The starting design is an antibody Fv that sits across several strands and two short loops of its target, a MoaF-like domain-containing protein from Acetobacteroides. All structures and binding outcomes here are computed predictions, and none has been measured in an experiment.

Target: MKVLHLLIGVVLVGTISCQQQKKGEDRIVVTSEESSDSTRVIGKRLRLTYPEYTVFESFKSDSTITWTSVNIDGEREEGSESISYFLVEDNIHFVGWITANGDVVSQVLDTKGMKVYTVVSKPSGVNKSVKRKGEVLSGTIKFLK

Starting design: VH: QVQLQQSGPELVRPGASVKMSCKASGYTSTDYFMHWVKQRPGQALEWIGMIKPSNDKVTLNQKFRGKATLNVDKSSNTAYMQLSSLTSEDSAVYYCARGSGRKKYWGQGTTLTVSS VL: DIQMTQSPASLSASVGETVTITCRASENMIGILTWYQQKQGKSPQLLVYNIEFRQEGVPSRFSGSGSGTQFSLKINSLQPEDFGGYFCQHLFGSDNTFGGGTKLEVK

This is the structural model for those sequences.
């Protein structure tokens, strides 16, 4: 329906978390029956392989991930994030967070196609006349053990 | 079009030191590391270390600690490697390598011959 | 440190054949794995970075794959220009190692 963007953007502010857990429990049961192909990410570790780096994400809950990244030079970073998580459809997971540096990260995990799509929007820095810069990344998913 | 031009061949005596260079040209960010790699004739590649020009951060293979020193001159976009206390085991071709976007560029190599 | 065991060390094949070169890590890999081609007397050339991504200009007959401890470079339908040396590399901080290499020779 035309409400998909509304469910992601507007409804998340209201009672969506409760709706996704309470009303979604009945609908999740129906969705789970329909979603023989669905794959859960909560409680799992994922390897996300992008062209220029690899990220390991551990979904501790629907509100917390930890991650480790390694770039093409072998340089590593790690962190923990408070996330917004939304199951769009059985195989389509939408995850968002804001880093301490103010980067906005939007990530779509397609667990049927085993593909990840991530947009990172960075602050404009000191030049306030320049809009935020977005970077689009796409890669593959592997579930770890 | 990024190119890495390395300094010419070196013939040196055991116990000496040598300094070789790798100049990058083209549109190259300073956010990528410059890597240094050793290859003796007929042998596999051996990673020496890397240096990030933007902050001079150096990461070395433990085998090369005390042997190799990495530096960069950002104004000339040139990386340097010094090898000290040379022995015949240091005779090799030495490469620099650096990424730019989704590409990786290698220099042509610098041949070092350590001979008495 | 992770050790990379590359196999086979030497491989003979004919034009048109399909070959697979393997790198095995001593433990589950947590870094970047990259494949290079090196012709005799030349510097290495990047083929596939980070397991599966071909560098621009690399023919589609080259493909990389793998996870955990086992990684492969596959070359479908060998061409005359494909004979030469091949190396994998694992990159993770100061834990940066090359495989021992594979010499691909014409039969």
């Amino acid at each position: 329906m035309k409400v998909l963007h509304l469910l992601i953007g507007v409804v998340l502010v209201g009672t969506i978390s409760c709706q996704q857990q309470k009303k979604g429990e009945d609908r999740i049961v129906v969705t789970s029956e329909e979603s023989s192909d669905s794959t859960r990410v909560i409680g799992k570790r994922l390897r996300l392989t992008y062209p220029e780096y690899t990220v390991f994400e551990s979904f501790k809950s629907d509100s917390t991930i930890t991650w480790t990244s390694v770039n093409i030079d072998g340089e590593r970073e790690e962190g923990s994030e408070s996330i917004s998580y939304f199951l769009v459809e059985d195989n389509i997971h939408f995850v968002g967070w804001i880093t301490a540096n103010g980067d906005v990260v939007s990530q779509v995990l397609d667990t049927k196609g085993m593909k990840v799509y991530t947009v990172v929007s960075k602050p404009s820095g000191v030049n306030k006349s320049v809009k935020r810069k977005g970077e689009v990344l796409s890669g593959t998913i592997k579930f770890l053990k | 079009q990024v190119q890495l031009q390395q300094s010419g061949p070196e013939l040196v005596r055991p116990g000496a030191s040598v300094k070789m260079s790798c100049k990058a040209s083209g549109y190259t960010s300073t956010d990528y590391f410059m890597h240094w790699v050793k290859q003796r004739p007929g042998q596999a590649l051996e990673w020496i270390g890397m240096i990030k020009p933007s902050n001079d951060k150096v990461t070395l293979n433990q085998k090369f600690r005390g042997k190799a020193t990495l530096n960069v001159d950002k104004s000339s976009n040139t990386a340097y490697m010094q090898l000290s206390s040379l022995t015949s085991e240091d005779s090799a071709v030495y490469y620099c390598a650096r990424g730019s976007g989704r590409k990786k560029y290698w220099g042509q190599g610098t041949t070092l011959t350590v001979s008495s | 440190d992770i050790q990379m065991t590359q196999s086979p060390a030497s491989l003979s094949a004919s034009v048109g054949e399909t070959v697979t070169i393997t790198c095995r890590a001593s433990e589950n890999m947590i870094g970047i794995l990259t494949w290079y081609q090196q012709k005799q007397g030349k510097s290495p050339q990047l083929l596939v970075y980070n397991i599966e991504f071909r560098q621009e200009g690399v023919p589609s007959r080259f493909s990389g794959s793998g996870s955990g401890t086992q990684f492969s470079l596959k070359i479908n339908s060998l061409q005359p220009e494909d004979f030469g040396g091949y190396f994998c590399q694992h990159l993770f901080g100061s834990d940066n190692t090359f495989g021992g290499g594979t010499k691909l020779e014409v039969k």

Binder residues carry H: or L: for the heavy or light chain and are numbered sequentially along each chain; target residues have no prefix.

The heavy chain meets an acidic patch. H:Phe33, H:His35 and H:Met50 surround Asp73, while H:Lys52 and H:Lys57 form salt bridges with Glu75. In the light chain, L:Ile32 lies against Tyr53, Val70, Asn71 and Ile72, and L:Phe53 covers Thr49, Tyr50 and Pro51. L:Asn50 hydrogen-bonds to Thr54 and the backbone of Tyr50 and Tyr53. Each mutant is compared with the parent sequence, meaning the best design so far.

L:p.Asn96Gln ranks higher than the starting design. This CDR-L3 asparagine has no stable contact, whereas glutamine hydrogen-bonds to the backbone of Asp73, probably because its extra methylene brings the amide within reach. L:Ile30 also settles against Phe56. The mutant becomes the parent sequence.

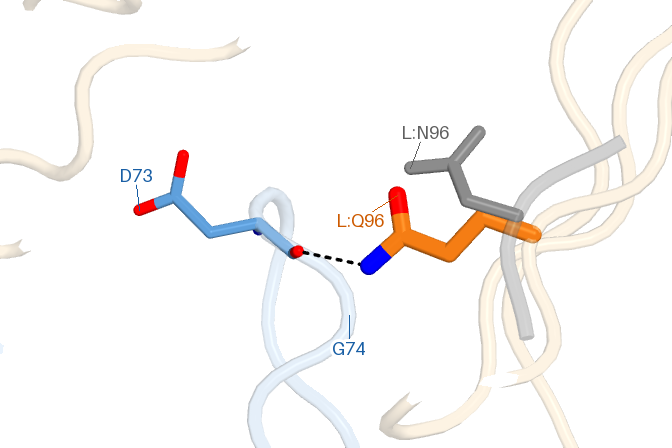
L:p.Asn96Gln beside Asp73 and Gly74, with the old side chain gray, the new one orange and target residues blue. Only one of the repeated predictions is pictured each time, with dashes for its possible hydrogen bonds; the discussion ignores those that don't recur across predictions.

H:p.Phe33Leu/L:p.Phe92Leu ranks level with the parent sequence and is not kept. Leucine in CDR-H1 still contacts Asp73 and Glu75. In CDR-L3 it holds Val70 and Arg76 but loses Thr68, and the H:Lys57 salt bridge also goes. A smaller hydrophobic side chain seems able to do most of each ring's work.

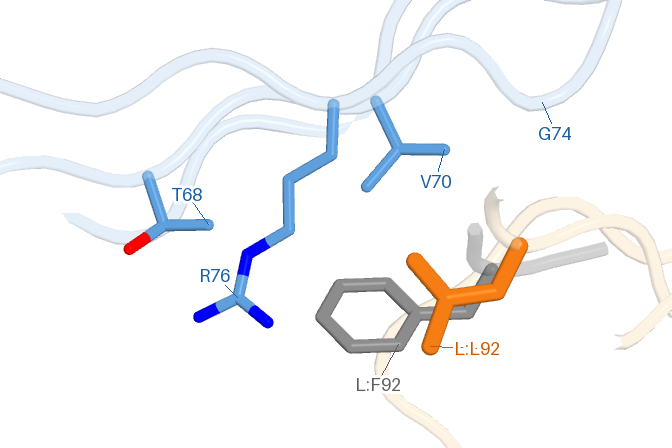
L:p.Phe92Leu with Thr68, Val70, Gly74 and Arg76.

H:p.Phe33His/H:p.Gly101Leu/H:p.Arg102Phe/L:p.Phe92Leu is inferior by the score. H:His33 adds a hydrogen bond to Asp73, H:Leu101 reaches Glu52, and L:Leu92 again lacks Thr68. In CDR-H3, H:Phe102 gives up the arginine's salt bridge with Glu52 and its packing on Pro51. The H:Lys57 bridge is lost too. Replacing a positive charge with hydrophobic groups beside a glutamate is a plausible cost, though no mutation is isolated.

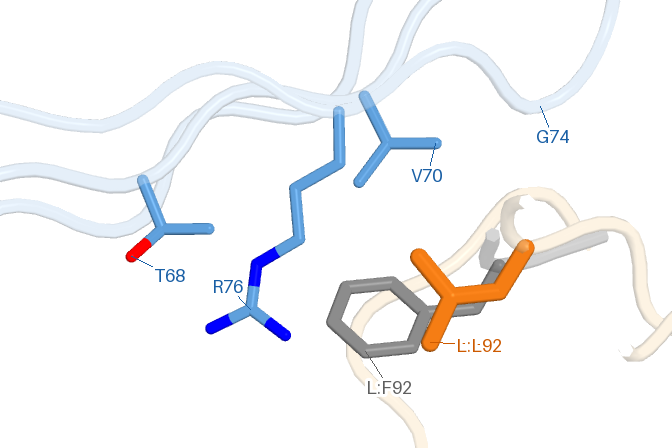
L:p.Phe92Leu amid Thr68, Val70, Gly74 and Arg76.

With L:p.Gly31Phe/L:p.Tyr49Lys, the design ranks higher. Where the CDR-L1 glycine only grazes the strands, phenylalanine lies across Thr54, Phe56, Thr68 and Val70, and its backbone hydrogen-bonds to Arg47 and Thr54. In the framework, lysine keeps the tyrosine's contact with Pro51 and adds a salt bridge with Glu52. L:Ile30 trades Phe56 for a backbone bond to Arg47, and the H:Lys57 bridge drops out. Added packing, charge pairing or both could explain the gain, and both mutations enter the parent sequence.

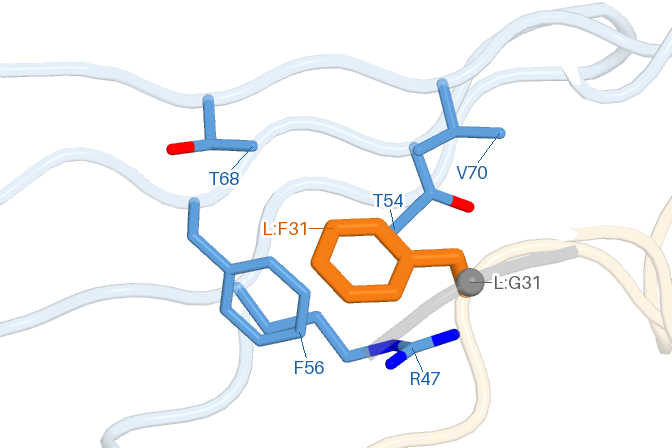
L:p.Gly31Phe with Arg47, Thr54, Phe56, Thr68 and Val70.

L:p.Phe31Glu/L:p.Ile32Arg ranks far lower. L:Glu31 still touches Phe56 and Val70 but loses the packing on Thr54 and Thr68, and both backbone bonds to Arg47 disappear. L:Arg32 hydrogen-bonds to the backbone of Asn71 and Ile72 while leaving Tyr53. The new bonds probably cannot repay the cost of stripping water from two charges on a largely nonpolar surface.

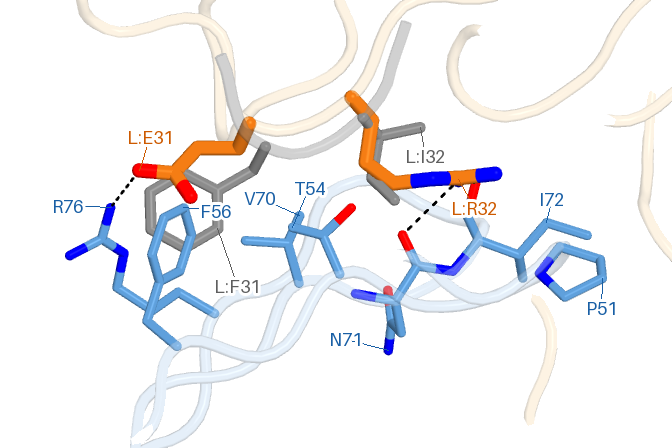
L:p.Phe31Glu/L:p.Ile32Arg near Thr54, Phe56, Val70, Asn71 and Ile72.

H:p.Lys52Asp/L:p.Ile32Leu also ranks below the parent sequence. Leucine touches the same residues as isoleucine, but the CDR-H2 aspartate loses the lysine's salt bridge with Glu75 and finds no other partner. The pose shifts, with L:Phe31 no longer packed against Thr54 and L:Leu91 moving from Asp73 to Ile72. Charge reversal near the acidic patch is the likelier cause, although the mutations come together.

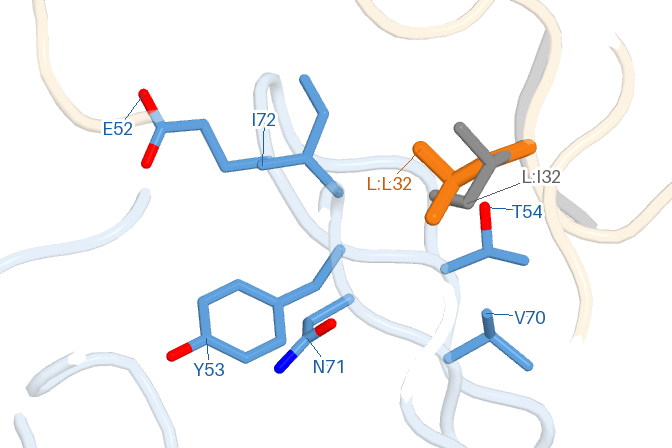
L:p.Ile32Leu among Glu52, Tyr53, Thr54, Val70, Asn71 and Ile72.

H:p.Gly101Arg/L:p.Glu52Lys leaves the ranking about where it is. Like the glycine it replaces, H:Arg101 hardly engages the target, brushing Glu52 and Glu135 without a salt bridge. L:Lys52 in CDR-L2 simply takes over the glutamate's hydrogen bond to Thr140. The parent sequence stands.

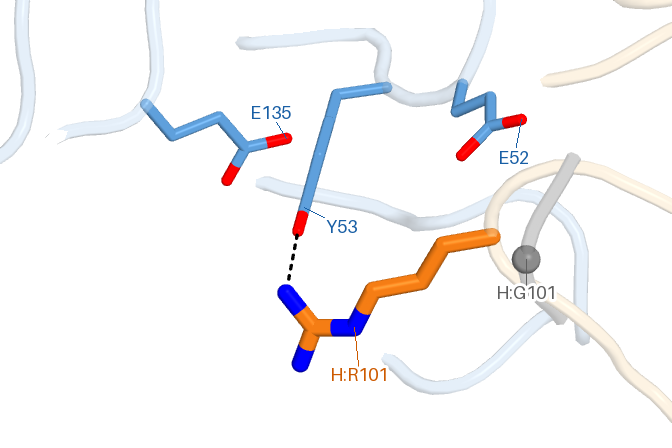
H:p.Gly101Arg near Glu52, Tyr53 and Glu135.

On its own, L:p.Glu52Lys is likewise on a par with the parent sequence and is not adopted. Lysine bonds to Thr140 and rests against it, while L:Phe31 loses Thr68. A threonine hydroxyl can donate or accept a hydrogen bond, which may be why either charge serves.

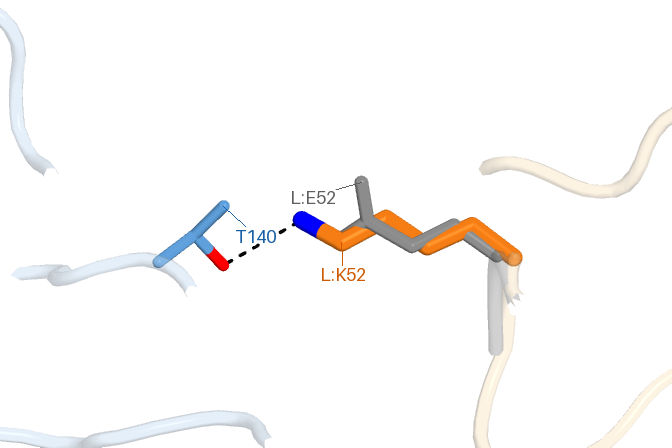
L:p.Glu52Lys beside Thr140.

H:p.Gly99Phe/H:p.Ser100Gly/H:p.Gly101Leu/L:p.Phe31Tyr makes no appreciable difference by the score. H:Phe99 gains packing on Ile72, but H:Gly100 loses the serine's hydrogen bonds to Asp73, and H:Leu101 finds no lasting contact. L:Tyr31 keeps the phenylalanine's contacts and adds Ser69. The H:Phe33 backbone now bonds to Asp73, and the H:Lys57 bridge returns. Gains and losses may cancel, and nothing is carried forward.

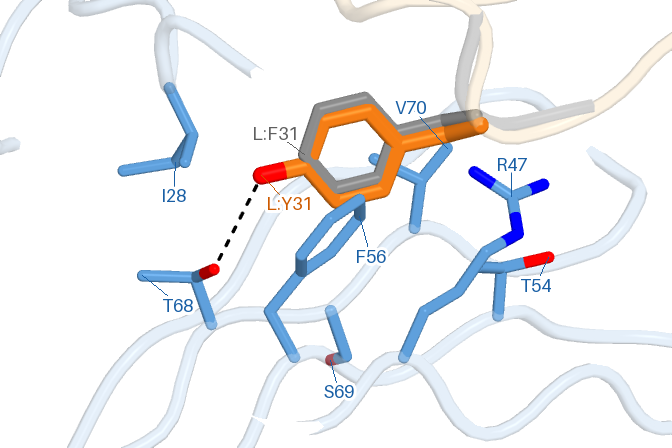
L:p.Phe31Tyr with Arg47, Thr54, Phe56, Thr68, Ser69 and Val70, the old binder overlaid on the new pose.

H:p.Gly101Arg/L:p.Ile32Thr/L:p.Ile51Glu/L:p.Phe53Leu is far inferior by the score. L:Glu51 makes a salt bridge with Arg47 where isoleucine has only a glancing contact, and H:Arg101 merely skims Glu52. The smaller, polar L:Thr32 touches Thr54 and Val70 but abandons Tyr53, Asn71 and Ile72. L:Leu53 scarcely reaches Pro51, leaving Thr49 and Tyr50 uncovered, and L:Phe31 comes away from Thr54. Weaker packing at two neighboring sites probably outweighs the new charge pairing.

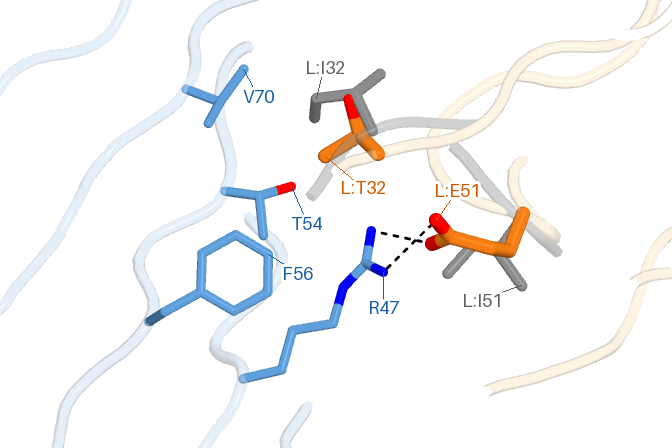
L:p.Ile32Thr/L:p.Ile51Glu with Arg47, Thr54, Phe56 and Val70, the old binder overlaid on the new pose.

H:p.Gly99His ranks alongside the parent sequence, which is retained. Glycine only grazes Asp73, whereas histidine leans on Ile72. As in the H:Phe99 mutant, the H:Phe33 backbone bond and the H:Lys57 bridge appear. There seems to be room for a ring here, but the contacts do not explain why it brings no benefit.

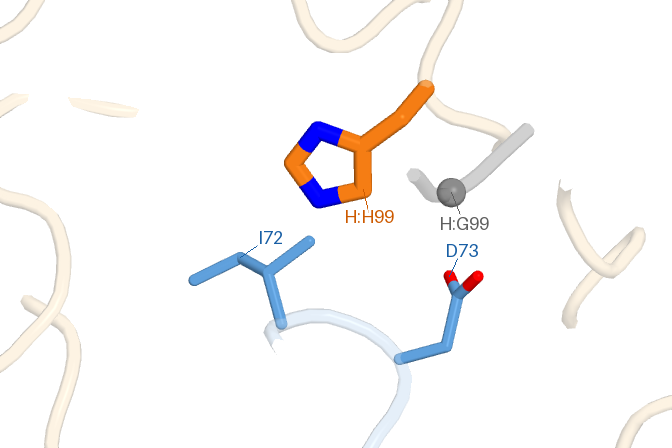
H:p.Gly99His beside Ile72 and Asp73.

For H:p.Lys52Gly/L:p.Ile32Asn, the rank is much lower. Glycine removes the salt bridge with Glu75, asparagine keeps only Ile72 of the isoleucine's partners, and L:Phe31 loses its packing on Thr54. The H:Asp52/L:Leu32 mutant lacks the same bridge yet falls less, suggesting that a short polar residue at L:32 adds a cost of its own.

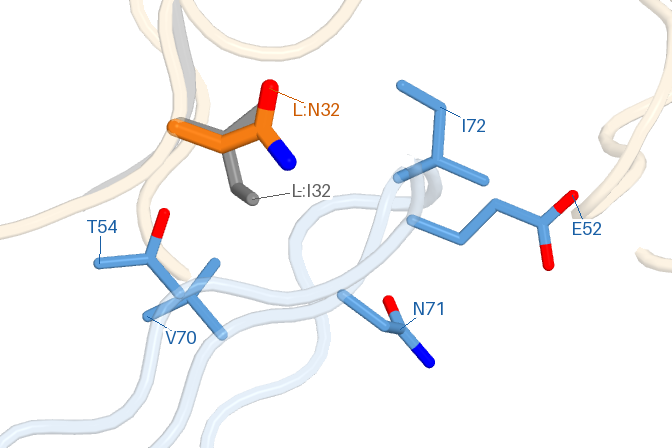
L:p.Ile32Asn with Glu52, Thr54, Val70, Asn71 and Ile72, the old binder overlaid on the new pose.

H:p.Gly101Arg/L:p.Phe31Gly/L:p.Ile32Leu/L:p.Glu52Lys is superior by the score and becomes the parent sequence. H:Arg101 now packs against Glu135 and forms a salt bridge with it. L:Leu32 adds Glu52 to the isoleucine's contacts, and L:Lys52 holds Thr140. L:Gly31 keeps only the backbone bond to Thr54, while L:Ile30 leaves Arg47 and returns to Phe56. H:Lys57 replaces H:Lys52 as the partner of Glu75.

Since the H:Arg101/L:Lys52 pair alone is neutral, the gain appears to need one or both CDR-L1 mutations. They may let the Fv settle so that the arginine reaches Glu135. The ring at L:31, for all its contacts, is dispensable in this combination.

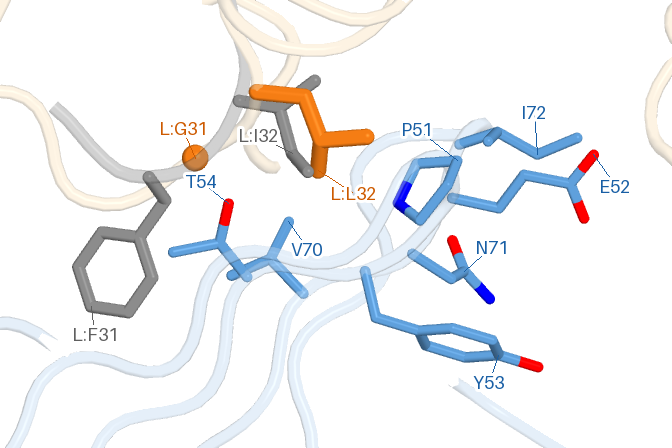
L:p.Phe31Gly/L:p.Ile32Leu with Pro51, Glu52, Tyr53, Thr54, Val70, Asn71 and Ile72.

H:p.Ser100Asn/L:p.Phe53Ser/L:p.Leu91Val/L:p.Gly93Arg ranks lower and is set aside. H:Asn100 loses the serine's faint contact with Ile72, and L:Val91 touches Asp73 instead of Ile72. L:Ser53 keeps Pro51 but cannot cover Thr49 and Tyr50. L:Arg93 preserves the backbone bond to Gly74 while placing its positive charge against Arg76. Lost packing and charge repulsion are both plausible causes.

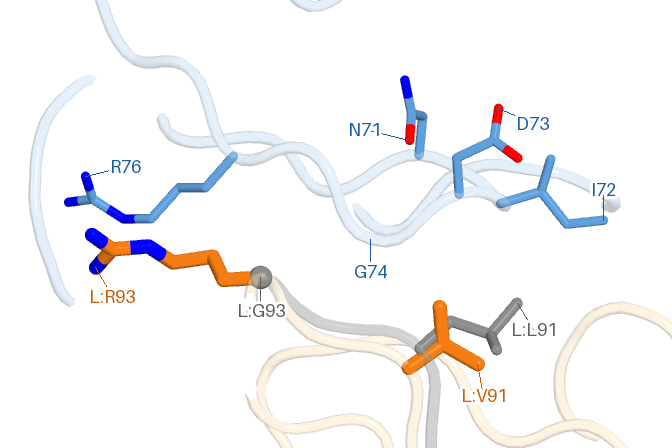
L:p.Leu91Val/L:p.Gly93Arg with Asn71, Ile72, Asp73, Gly74 and Arg76, the old binder overlaid on the new pose.

The best design overall is H:p.Gly101Arg/L:p.Ile32Leu/L:p.Tyr49Lys/L:p.Glu52Lys/L:p.Asn96Gln, with L:31 back at its original glycine. It ranks far higher than the starting design, and its interface is predicted with confidence.

Final design: VH: QVQLQQSGPELVRPGASVKMSCKASGYTSTDYFMHWVKQRPGQALEWIGMIKPSNDKVTLNQKFRGKATLNVDKSSNTAYMQLSSLTSEDSAVYYCARGSRRKKYWGQGTTLTVSS VL: DIQMTQSPASLSASVGETVTITCRASENMIGLLTWYQQKQGKSPQLLVKNIKFRQEGVPSRFSGSGSGTQFSLKINSLQPEDFGGYFCQHLFGSDQTFGGGTKLEVK

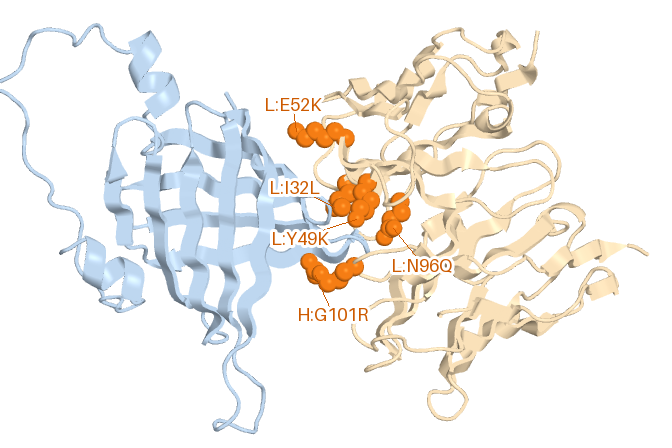
The final complex, with the target pale blue, the binder pale orange and side chains that differ from the start as orange spheres.

The predictions favor a hydrophobic light-chain center bordered by well-placed polar groups. L:32 suits leucine or isoleucine against Tyr53, Val70 and Ile72, and L:53 appears to need its ring over Thr49, Tyr50 and Pro51. The favored design also pairs a positive side chain with each nearby glutamate: L:Lys49 with Glu52, H:Arg101 with Glu135, and a CDR-H2 lysine with Glu75. It holds the Asp73–Gly74 turn through H:His35, the L:Gly93 backbone and L:Gln96, the only mutation shown to help by itself, and retains the hydrogen bonds of L:Asn50.

There is more freedom at L:52, which takes either charge, at H:33 and L:92, which accept leucine, and at L:31, where glycine or an aromatic ring can serve. The predictions argue against polar or charged residues at L:32, shrinking L:Phe53, removing positive residues beside Glu52 or Glu75, and placing arginine next to Arg76, although each of these warnings comes from mutants carrying several mutations.